# Side chains at the interface of a minibinder and an Lsr2 family protein

The starting design was a 66-residue minibinder with three strands and a helix, modeled against an Lsr2 family protein from Cryobacterium.

Target sequence: MKKTTVQLLDDLDGTVIENGSGATVSFTFEGDSYEIDLSAGNLAEFRSAVKPYINVSRRVGYVPAKPRGASSAGSDRAELQAIRAWAAANGTHVSDRGRISGTVREAYAKAQA

Starting binder sequence: SYEYVSEAYETVDSKGETIWIFIAEEEEKGREYIYLDIGGPGKSYEENEREFRRFVRRERAKRAAQ

Predicted starting complex, target first:
Amino acid sequence: MKKTTVQLLDDLDGTVIENGSGATVSFTFEGDSYEIDLSAGNLAEFRSAVKPYINVSRRVGYVPAKPRGASSAGSDRAELQAIRAWAAANGTHVSDRGRISGTVREAYAKAQA
Amino acid sequence: SYEYVSEAYETVDSKGETIWIFIAEEEEKGREYIYLDIGGPGKSYEENEREFRRFVRRERAKRAAQ
């Protein structure tokens, strides 16, 4: 079996971008479209370069992922903690931060029936 | 997963013309993708937002073809 792998290199300095870090940024400028692959460090620099313009701008559109419920925003964090606690009790591997897989979420939802 | 989280901002250039900034982020197969589009003056929020969605679709299509 032949396997081909693709490595992304940072376009500014040629360092290897490992999966789970950095980003590919697509942007427009003066009517043209561009794409650049950035390592985590150069991505942070890119974000810092854009931030001053955003900071003086007025937000006019936003579609956040927010929970619906009687209480305000705190319940998302509590639900994630409950999912992690349940997963640990069932011997299922989860990280203590970041994303919880769809498989784990589905198993948790079934257990709460 | 659903399409992406997006944000839109309005500012003015040095000539007083309104410009629009659209930003979205998504993760696909363990890689992060960021989309940044600056819409020109003379277009409404809705026109620029439609063009931003089209831009994102085209970039995704290019990626899928690679």

The binder sat against the target by pairing backbones along two edges. Its first strand ran beside target residues Arg58 to Gly61, and its third beside target residues Thr24 to Thr28. Between these edges, binder Tyr9, Ile23, Ile34 and Leu36 reached a hydrophobic helical surface made of target Leu43, Phe46 and Ile54. Binder glutamates formed salt bridges with target Arg47, Arg58 and Arg59, while the binder's helix laid Phe55 across target Ser26, Phe27 and Thr28.

All structures and binding outcomes here are computed predictions, not measurements. Each design was made from, and compared with, the best one so far, called the reference.

## Ser6→Asn, Arg31→Tyr and Phe55→Tyr

Our model suggested that Ser6→Asn, Arg31→Tyr and Phe55→Tyr together had little effect on recognition of the target. On the binder's third strand, Arg31 had only grazed the target, whereas Tyr31 lay against target Leu8 and Ser21 through Thr24, hydrogen bonding to Ala23 and Thr24. Binder Asn6 settled against target Val63, and binder Tyr55 formed a hydrogen bond to the backbone of target Phe27. The added contacts brought no clear advantage, so the starting design remained the reference.

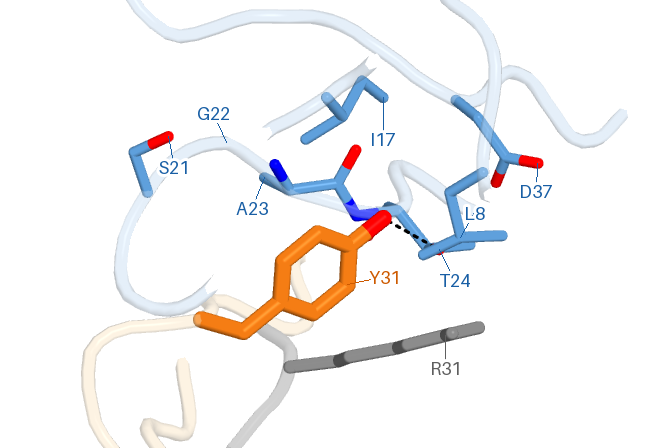
Arg31→Tyr near target Leu8, Ala23 and Thr24, with the old side chain in gray, the new one in orange and target residues in blue. Dashes in these pictures mark polar contacts in a single prediction; the text counts only contacts that most of the models share.

## Glu10→Ile and Leu36→Val

Predicted affinity following Glu10→Ile and Leu36→Val turned out far lower. Binder Glu10 had formed a salt bridge with target Arg58, and binder Leu36 had nestled against target Phe27 and Phe46. The variant could not be placed reliably, so its contacts are unknown. Isoleucine has no charge and valine has less reach than leucine, so either substitution could have hurt. Neither was kept.

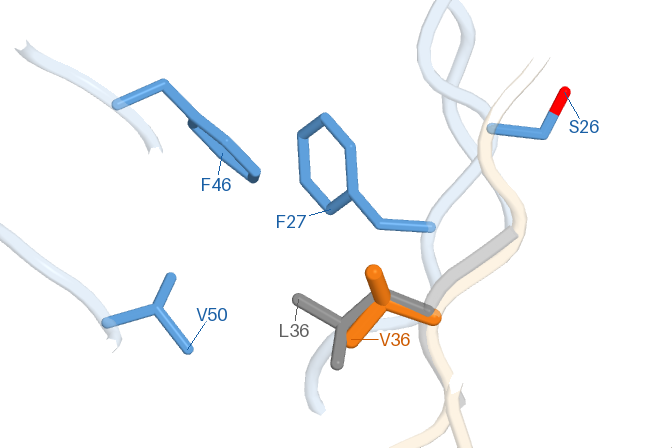
Leu36→Val laid onto the earlier design's pose, near target Phe27, Phe46 and Val50.

## Thr11→Asp, Tyr33→Arg and Asp37→Ile

When Thr11→Asp, Tyr33→Arg and Asp37→Ile were modeled, the complex was strongly destabilized. In the reference, binder Thr11 rested on target Ser57, binder Tyr33 covered target Thr24, and binder Asp37 hydrogen bonded to target Thr28. No trustworthy arrangement emerged for the variant, which was dropped. Altering both pairing strands at once may have been too disruptive, but the individual effects cannot be separated.

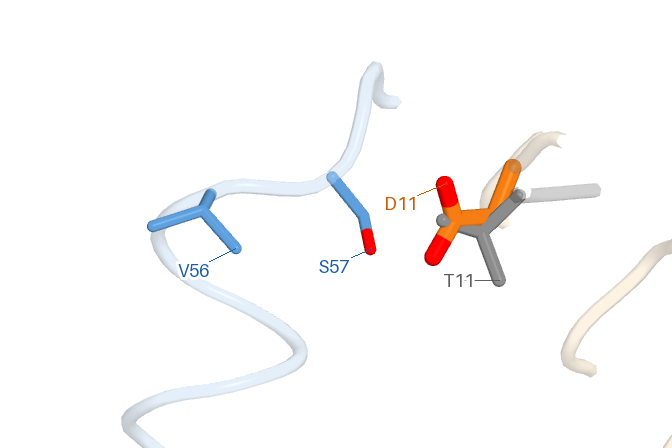
Thr11→Asp beside target Val56 and Ser57.

## Tyr9→Glu and Gly30→Ser

Our model suggested that Tyr9→Glu with Gly30→Ser severely hindered recognition. The ring of binder Tyr9 had lain against target Ile54, Ser57 and Arg59, while Gly30, in a binder loop, shared a backbone hydrogen bond with target Gly20. Replacing a ring with a charge beside Ile54 was plausibly costly, and serine may have restricted the loop. The variant's position was too uncertain to check either idea, and the reference stood.

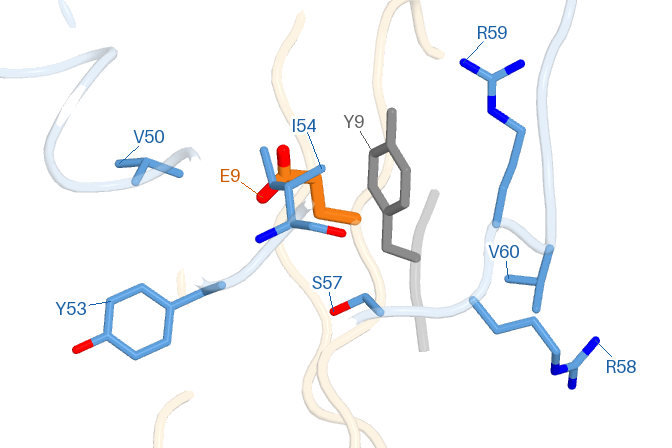
Tyr9→Glu laid onto the earlier design's pose, near target Ile54, Ser57 and Arg59.

## Glu25→Leu, Ile38→Leu and Glu59→Lys

Computed affinity following Glu25→Leu, Ile38→Leu and Glu59→Lys was about unchanged. On the binder's helix, Glu59 had sat close to another negative charge, target Glu35, and lysine turned that pairing into a salt bridge. Meanwhile, binder Leu25 gave up the salt bridge to target Arg47, and binder Leu38 lost the hydrogen bond to target Thr28. Gains and losses may have canceled out, and the design was not carried forward.

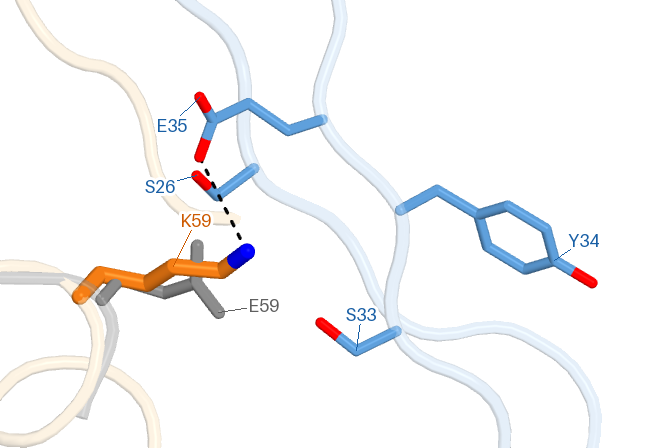
Glu59→Lys near target Ser26 and Glu35, with the old binder laid onto the new pose.

## Ser6→Glu

When Ser6→Glu was modeled, the complex was stabilized. Ser6, on the binder's first strand, had only brushed target Tyr62 and Val63. Glu6 leaned on Val63 and paired with its backbone, and neighboring binder Val5 gained contact with target Ala65. The glutamate formed no salt bridge with the target, so the benefit may have come from longer strand pairing. This design became the reference.

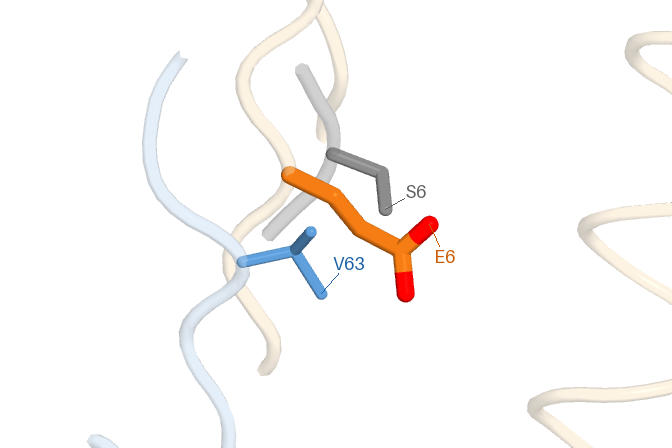
Ser6→Glu beside target Val63.

## Leu36→Ser

Our model suggested that Leu36→Ser greatly hindered recognition, and it was discarded. Binder Leu36 had paired its backbone with target Ser26 and Thr28 while its side chain met target Phe27 and Phe46. The serine variant found no dependable binding position. A small polar group is probably a poor replacement against those aromatic rings. The earlier design containing valine here also fared badly, consistent with a need for hydrophobic reach.

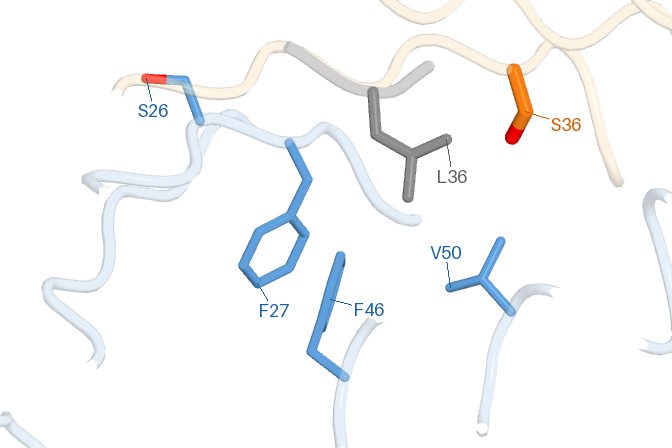
Leu36→Ser laid onto the earlier design's pose, near target Phe27, Phe46 and Val50.

## Glu10→Phe, Thr11→Ser and Phe55→Met

Predicted affinity following Glu10→Phe, Thr11→Ser and Phe55→Met turned out much lower. Binder Phe10 kept the backbone pairing with target Arg58 but lost the salt bridge. Binder Ser11, lacking threonine's methyl group, scarcely reached target Ser57. Binder Met55 retained contact with target Ser26 but let go of Phe27 and Thr28. These losses probably added up, despite a new salt bridge between binder Lys62 and target Glu35. The reference stayed in place.

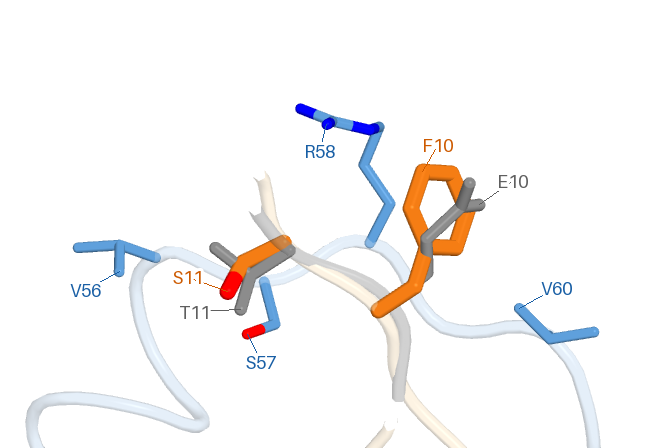
Glu10→Phe and Thr11→Ser alongside target Ser57, Arg58 and Val60.

## Glu25→Trp and Tyr45→Ser

When Glu25→Trp and Tyr45→Ser were modeled, the complex was destabilized. Glu25, on the binder's second strand, had paired with the charge of target Arg47, and Tyr45, on the binder's helix, had touched target Val60. Neither replacement held a lasting contact with the target. The missing charge, the missing ring or both could explain the decline, and the pair was set aside.

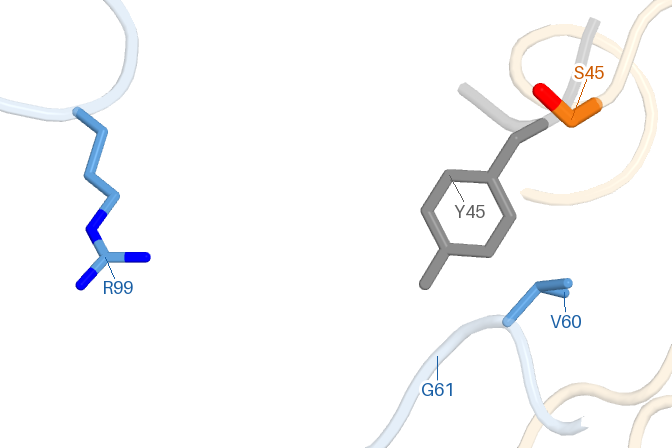
Tyr45→Ser near target Val60 and Gly61.

## Glu7→Val and Arg31→Ile

Our model suggested that Glu7→Val with Arg31→Ile hindered recognition. Binder Val7 still touched target Arg59 and Tyr62, but could not replace glutamate's salt bridge to that arginine. Binder Ile31 only skimmed target Leu8, where the longer arginine had rested. Valine and isoleucine generally suit strands, but here that seemingly did not make up for lost charge and reach. Neither was retained.

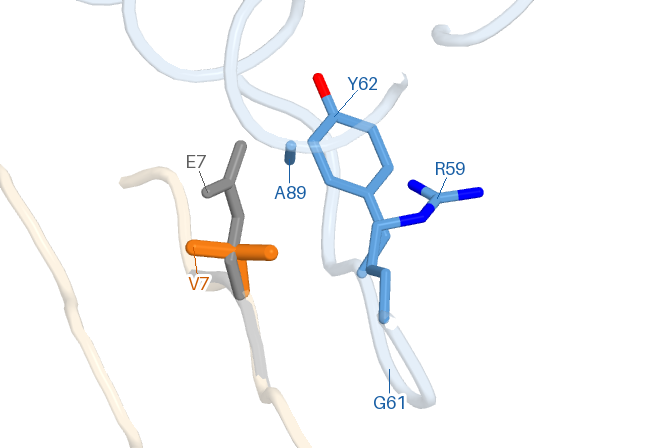
Glu7→Val near target Arg59 and Tyr62, with the old binder laid onto the new pose.

## Asp37→His and Glu59→Arg

Computed affinity following Asp37→His and Glu59→Arg turned out higher. Binder His37 hydrogen bonded to target Thr28, as aspartate had. The binder's new Arg59 stayed against target Ser26 and formed a salt bridge with target Glu35, replacing a like-charge pairing. That reversal is an appealing explanation, and it echoes the bridge lysine had made, though histidine may also have contributed. Both substitutions joined Glu6 in the new reference.

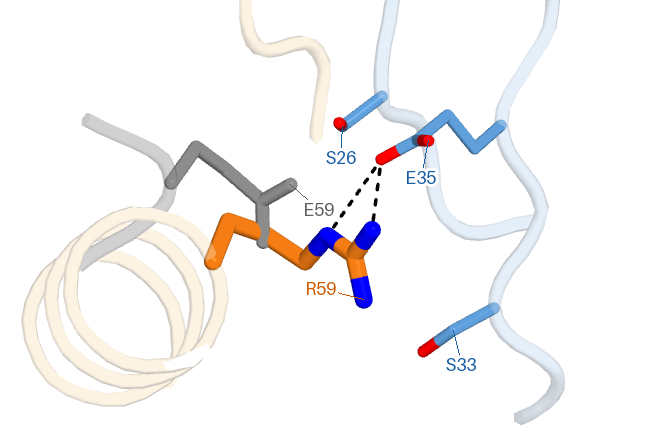
Glu59→Arg near target Ser26, Ser33 and Glu35.

## Glu3→Tyr and Gly40→Leu

When Glu3→Tyr and Gly40→Leu were modeled, the stability of the complex was essentially unaffected. Near the binder's N-terminus, Glu3 had paired with the backbone of target Lys66, whereas Tyr3 found no consistent partner. In a binder loop, Leu40 reached target Glu30 and Gly31, which glycine had not engaged. One interaction may have offset the other, and the reference was retained.

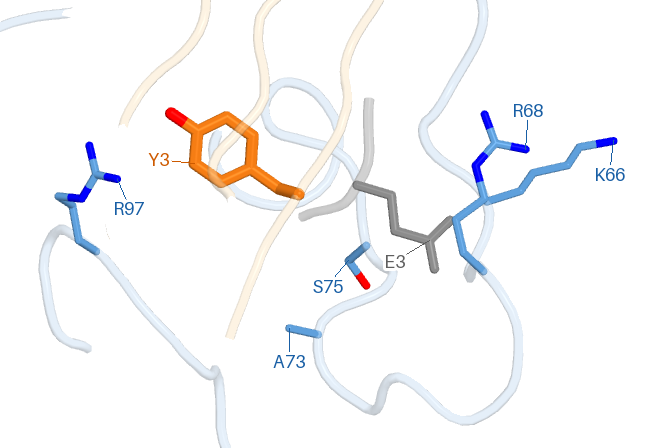
Glu3→Tyr with target Lys66 and Arg68.

## Glu25→Leu and Tyr33→Glu

Our model suggested that Glu25→Leu with Tyr33→Glu weakened recognition. In the current reference, binder Glu25 formed salt bridges with target Arg47 and Arg99, and leucine engaged neither. Binder Glu33 made only glancing contact with target Thr24, which the tyrosine ring had covered. Either loss could account for the result, and the design was dropped.

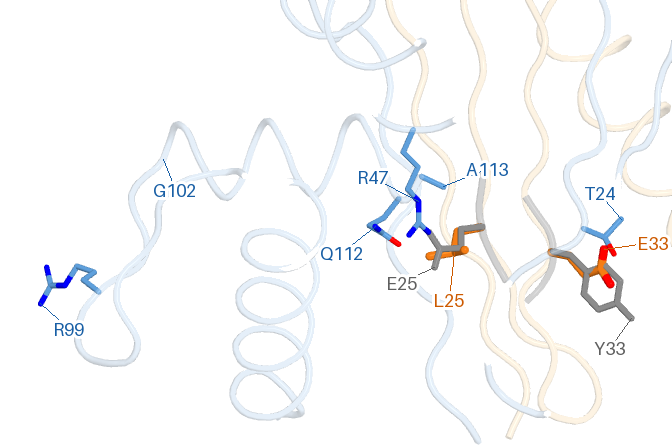
Glu25→Leu and Tyr33→Glu with target Thr24, Arg47 and Arg99.

## Thr11→Pro, Glu25→Phe and Glu27→Ile

Predicted affinity following Thr11→Pro, Glu25→Phe and Glu27→Ile was lower. Binder Pro11 kept little of threonine's contact with target Ser57, and proline generally fits strands poorly. Binder Phe25 lost the salt bridges to target Arg47 and Arg99, while binder Ile27 lost a backbone hydrogen bond to target Arg68. This added to the suspicion that position 25 needs its charge, without isolating it. None of the three was kept.

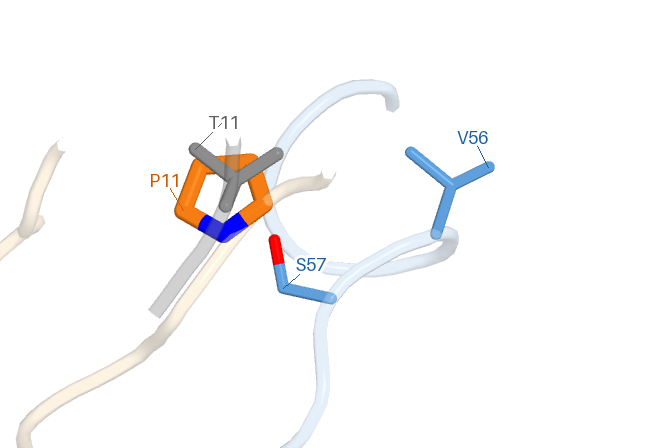
Thr11→Pro beside target Val56 and Ser57.

## Glu6→Val and Phe55→Leu

When Glu6→Val and Phe55→Leu were modeled, the complex was destabilized, so the reference held. Binder Val6 preserved the backbone pairing and contact with target Val63. Binder Leu55 touched target Ser26, Phe27 and Thr28, just as phenylalanine had. The contacts do not explain the decline, although a flat ring may cover this target strand better than a branched side chain.

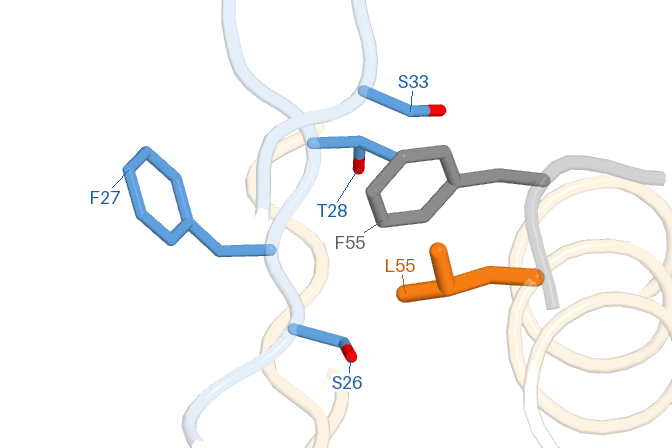
Phe55→Leu near target Ser26, Phe27 and Thr28.

## Glu3→Tyr, Trp20→Tyr and Lys62→Arg

Our model suggested that Glu3→Tyr, Trp20→Tyr and Lys62→Arg together enhanced recognition, and all three entered the reference. Binder Tyr3 lost the backbone pairing with target Lys66, and binder Tyr20 rested on target Val60 as tryptophan had. On the binder's helix, Arg62 had no persistent target contact, like the lysine before it. A hydrogen bond did appear between binder Thr11 and target Ser57, but the substituted residues' own contacts offer no clear reason for the gain.

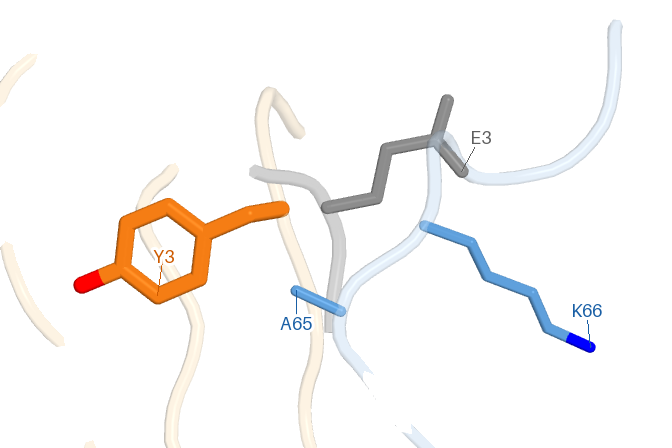
Glu3→Tyr near target Ala65 and Lys66, with the old binder laid onto the new pose.

## Phe55→Trp

Computed affinity following Phe55→Trp turned out about the same. Binder Trp55 covered target Ser26, Phe27 and Thr28, as the smaller ring had, and added a hydrogen bond to target Ser33. Nearby, binder Arg59 lost its contact with target Ser26. The site appeared to accept a larger aromatic group without rewarding it, so phenylalanine stayed.

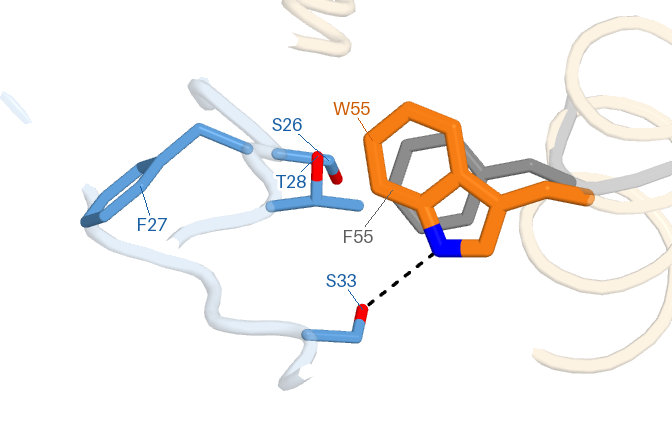
Phe55→Trp near target Ser26, Phe27, Thr28 and Ser33, with the old binder laid onto the new pose.

## Ala8→Ile

When Ala8→Ile was modeled, the complex was about as stable as before. Binder Ile8 kept alanine's backbone hydrogen bonds with target Val60 and Gly61 and added contact with Val60, while the hydrogen bond between binder Thr11 and target Ser57 disappeared. This position probably contributes mainly through its backbone, and alanine was retained.

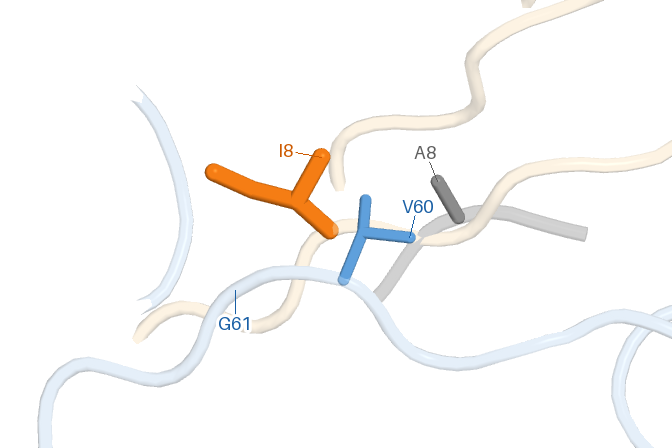
Ala8→Ile beside target Val60 and Gly61.

## The best design and what the predictions favor

The best design carried Glu3→Tyr, Ser6→Glu, Trp20→Tyr, Asp37→His, Glu59→Arg and Lys62→Arg. It was predicted to bind far better than the starting design, and its interface was modeled with confidence.

Final binder sequence: SYYYVEEAYETVDSKGETIYIFIAEEEEKGREYIYLHIGGPGKSYEENEREFRRFVRRRRARRAAQ

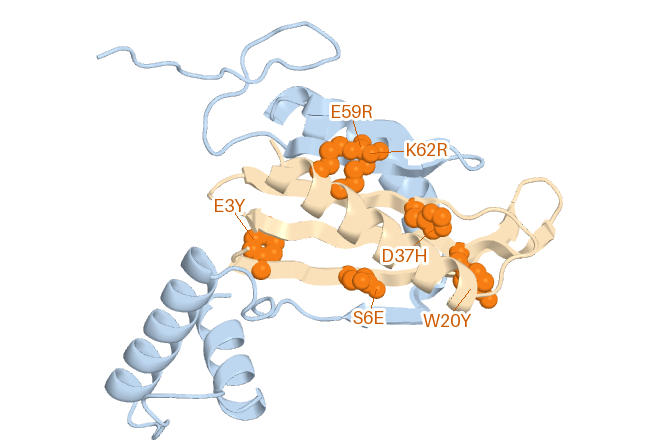
The whole final complex, with the target in pale blue, the binder in pale orange and side chains that differ from the start as orange spheres.

The predictions favor a binder that pairs with both target strands, through binder positions 6, 8 and 10 on one side and 32, 34 and 36 on the other. Glutamate at position 6 extended that pairing and was the only substitution shown to help on its own. Between the edges, the predictions favor substantial hydrophobic side chains. The clearest case is binder Leu36 against target Phe27, with binder Tyr9, Ile21, Ile23 and Ile34 covering the target's helix. An aromatic ring appears preferable at binder position 55, and threonine at 11.

Around this core, the predictions favor complementary charges: glutamates at binder positions 7, 10 and 25 facing target Arg59, Arg58 and Arg47, and a positive residue at binder position 59 facing target Glu35. These preferences are less certain because they come from combined substitutions. The predictions argue against shrinking binder Leu36, removing the rings at binder positions 9, 33, 45 and 55, or trading salt bridges for hydrophobic bulk. Extra size at binder positions 8 and 55 was tolerated but brought no predicted gain.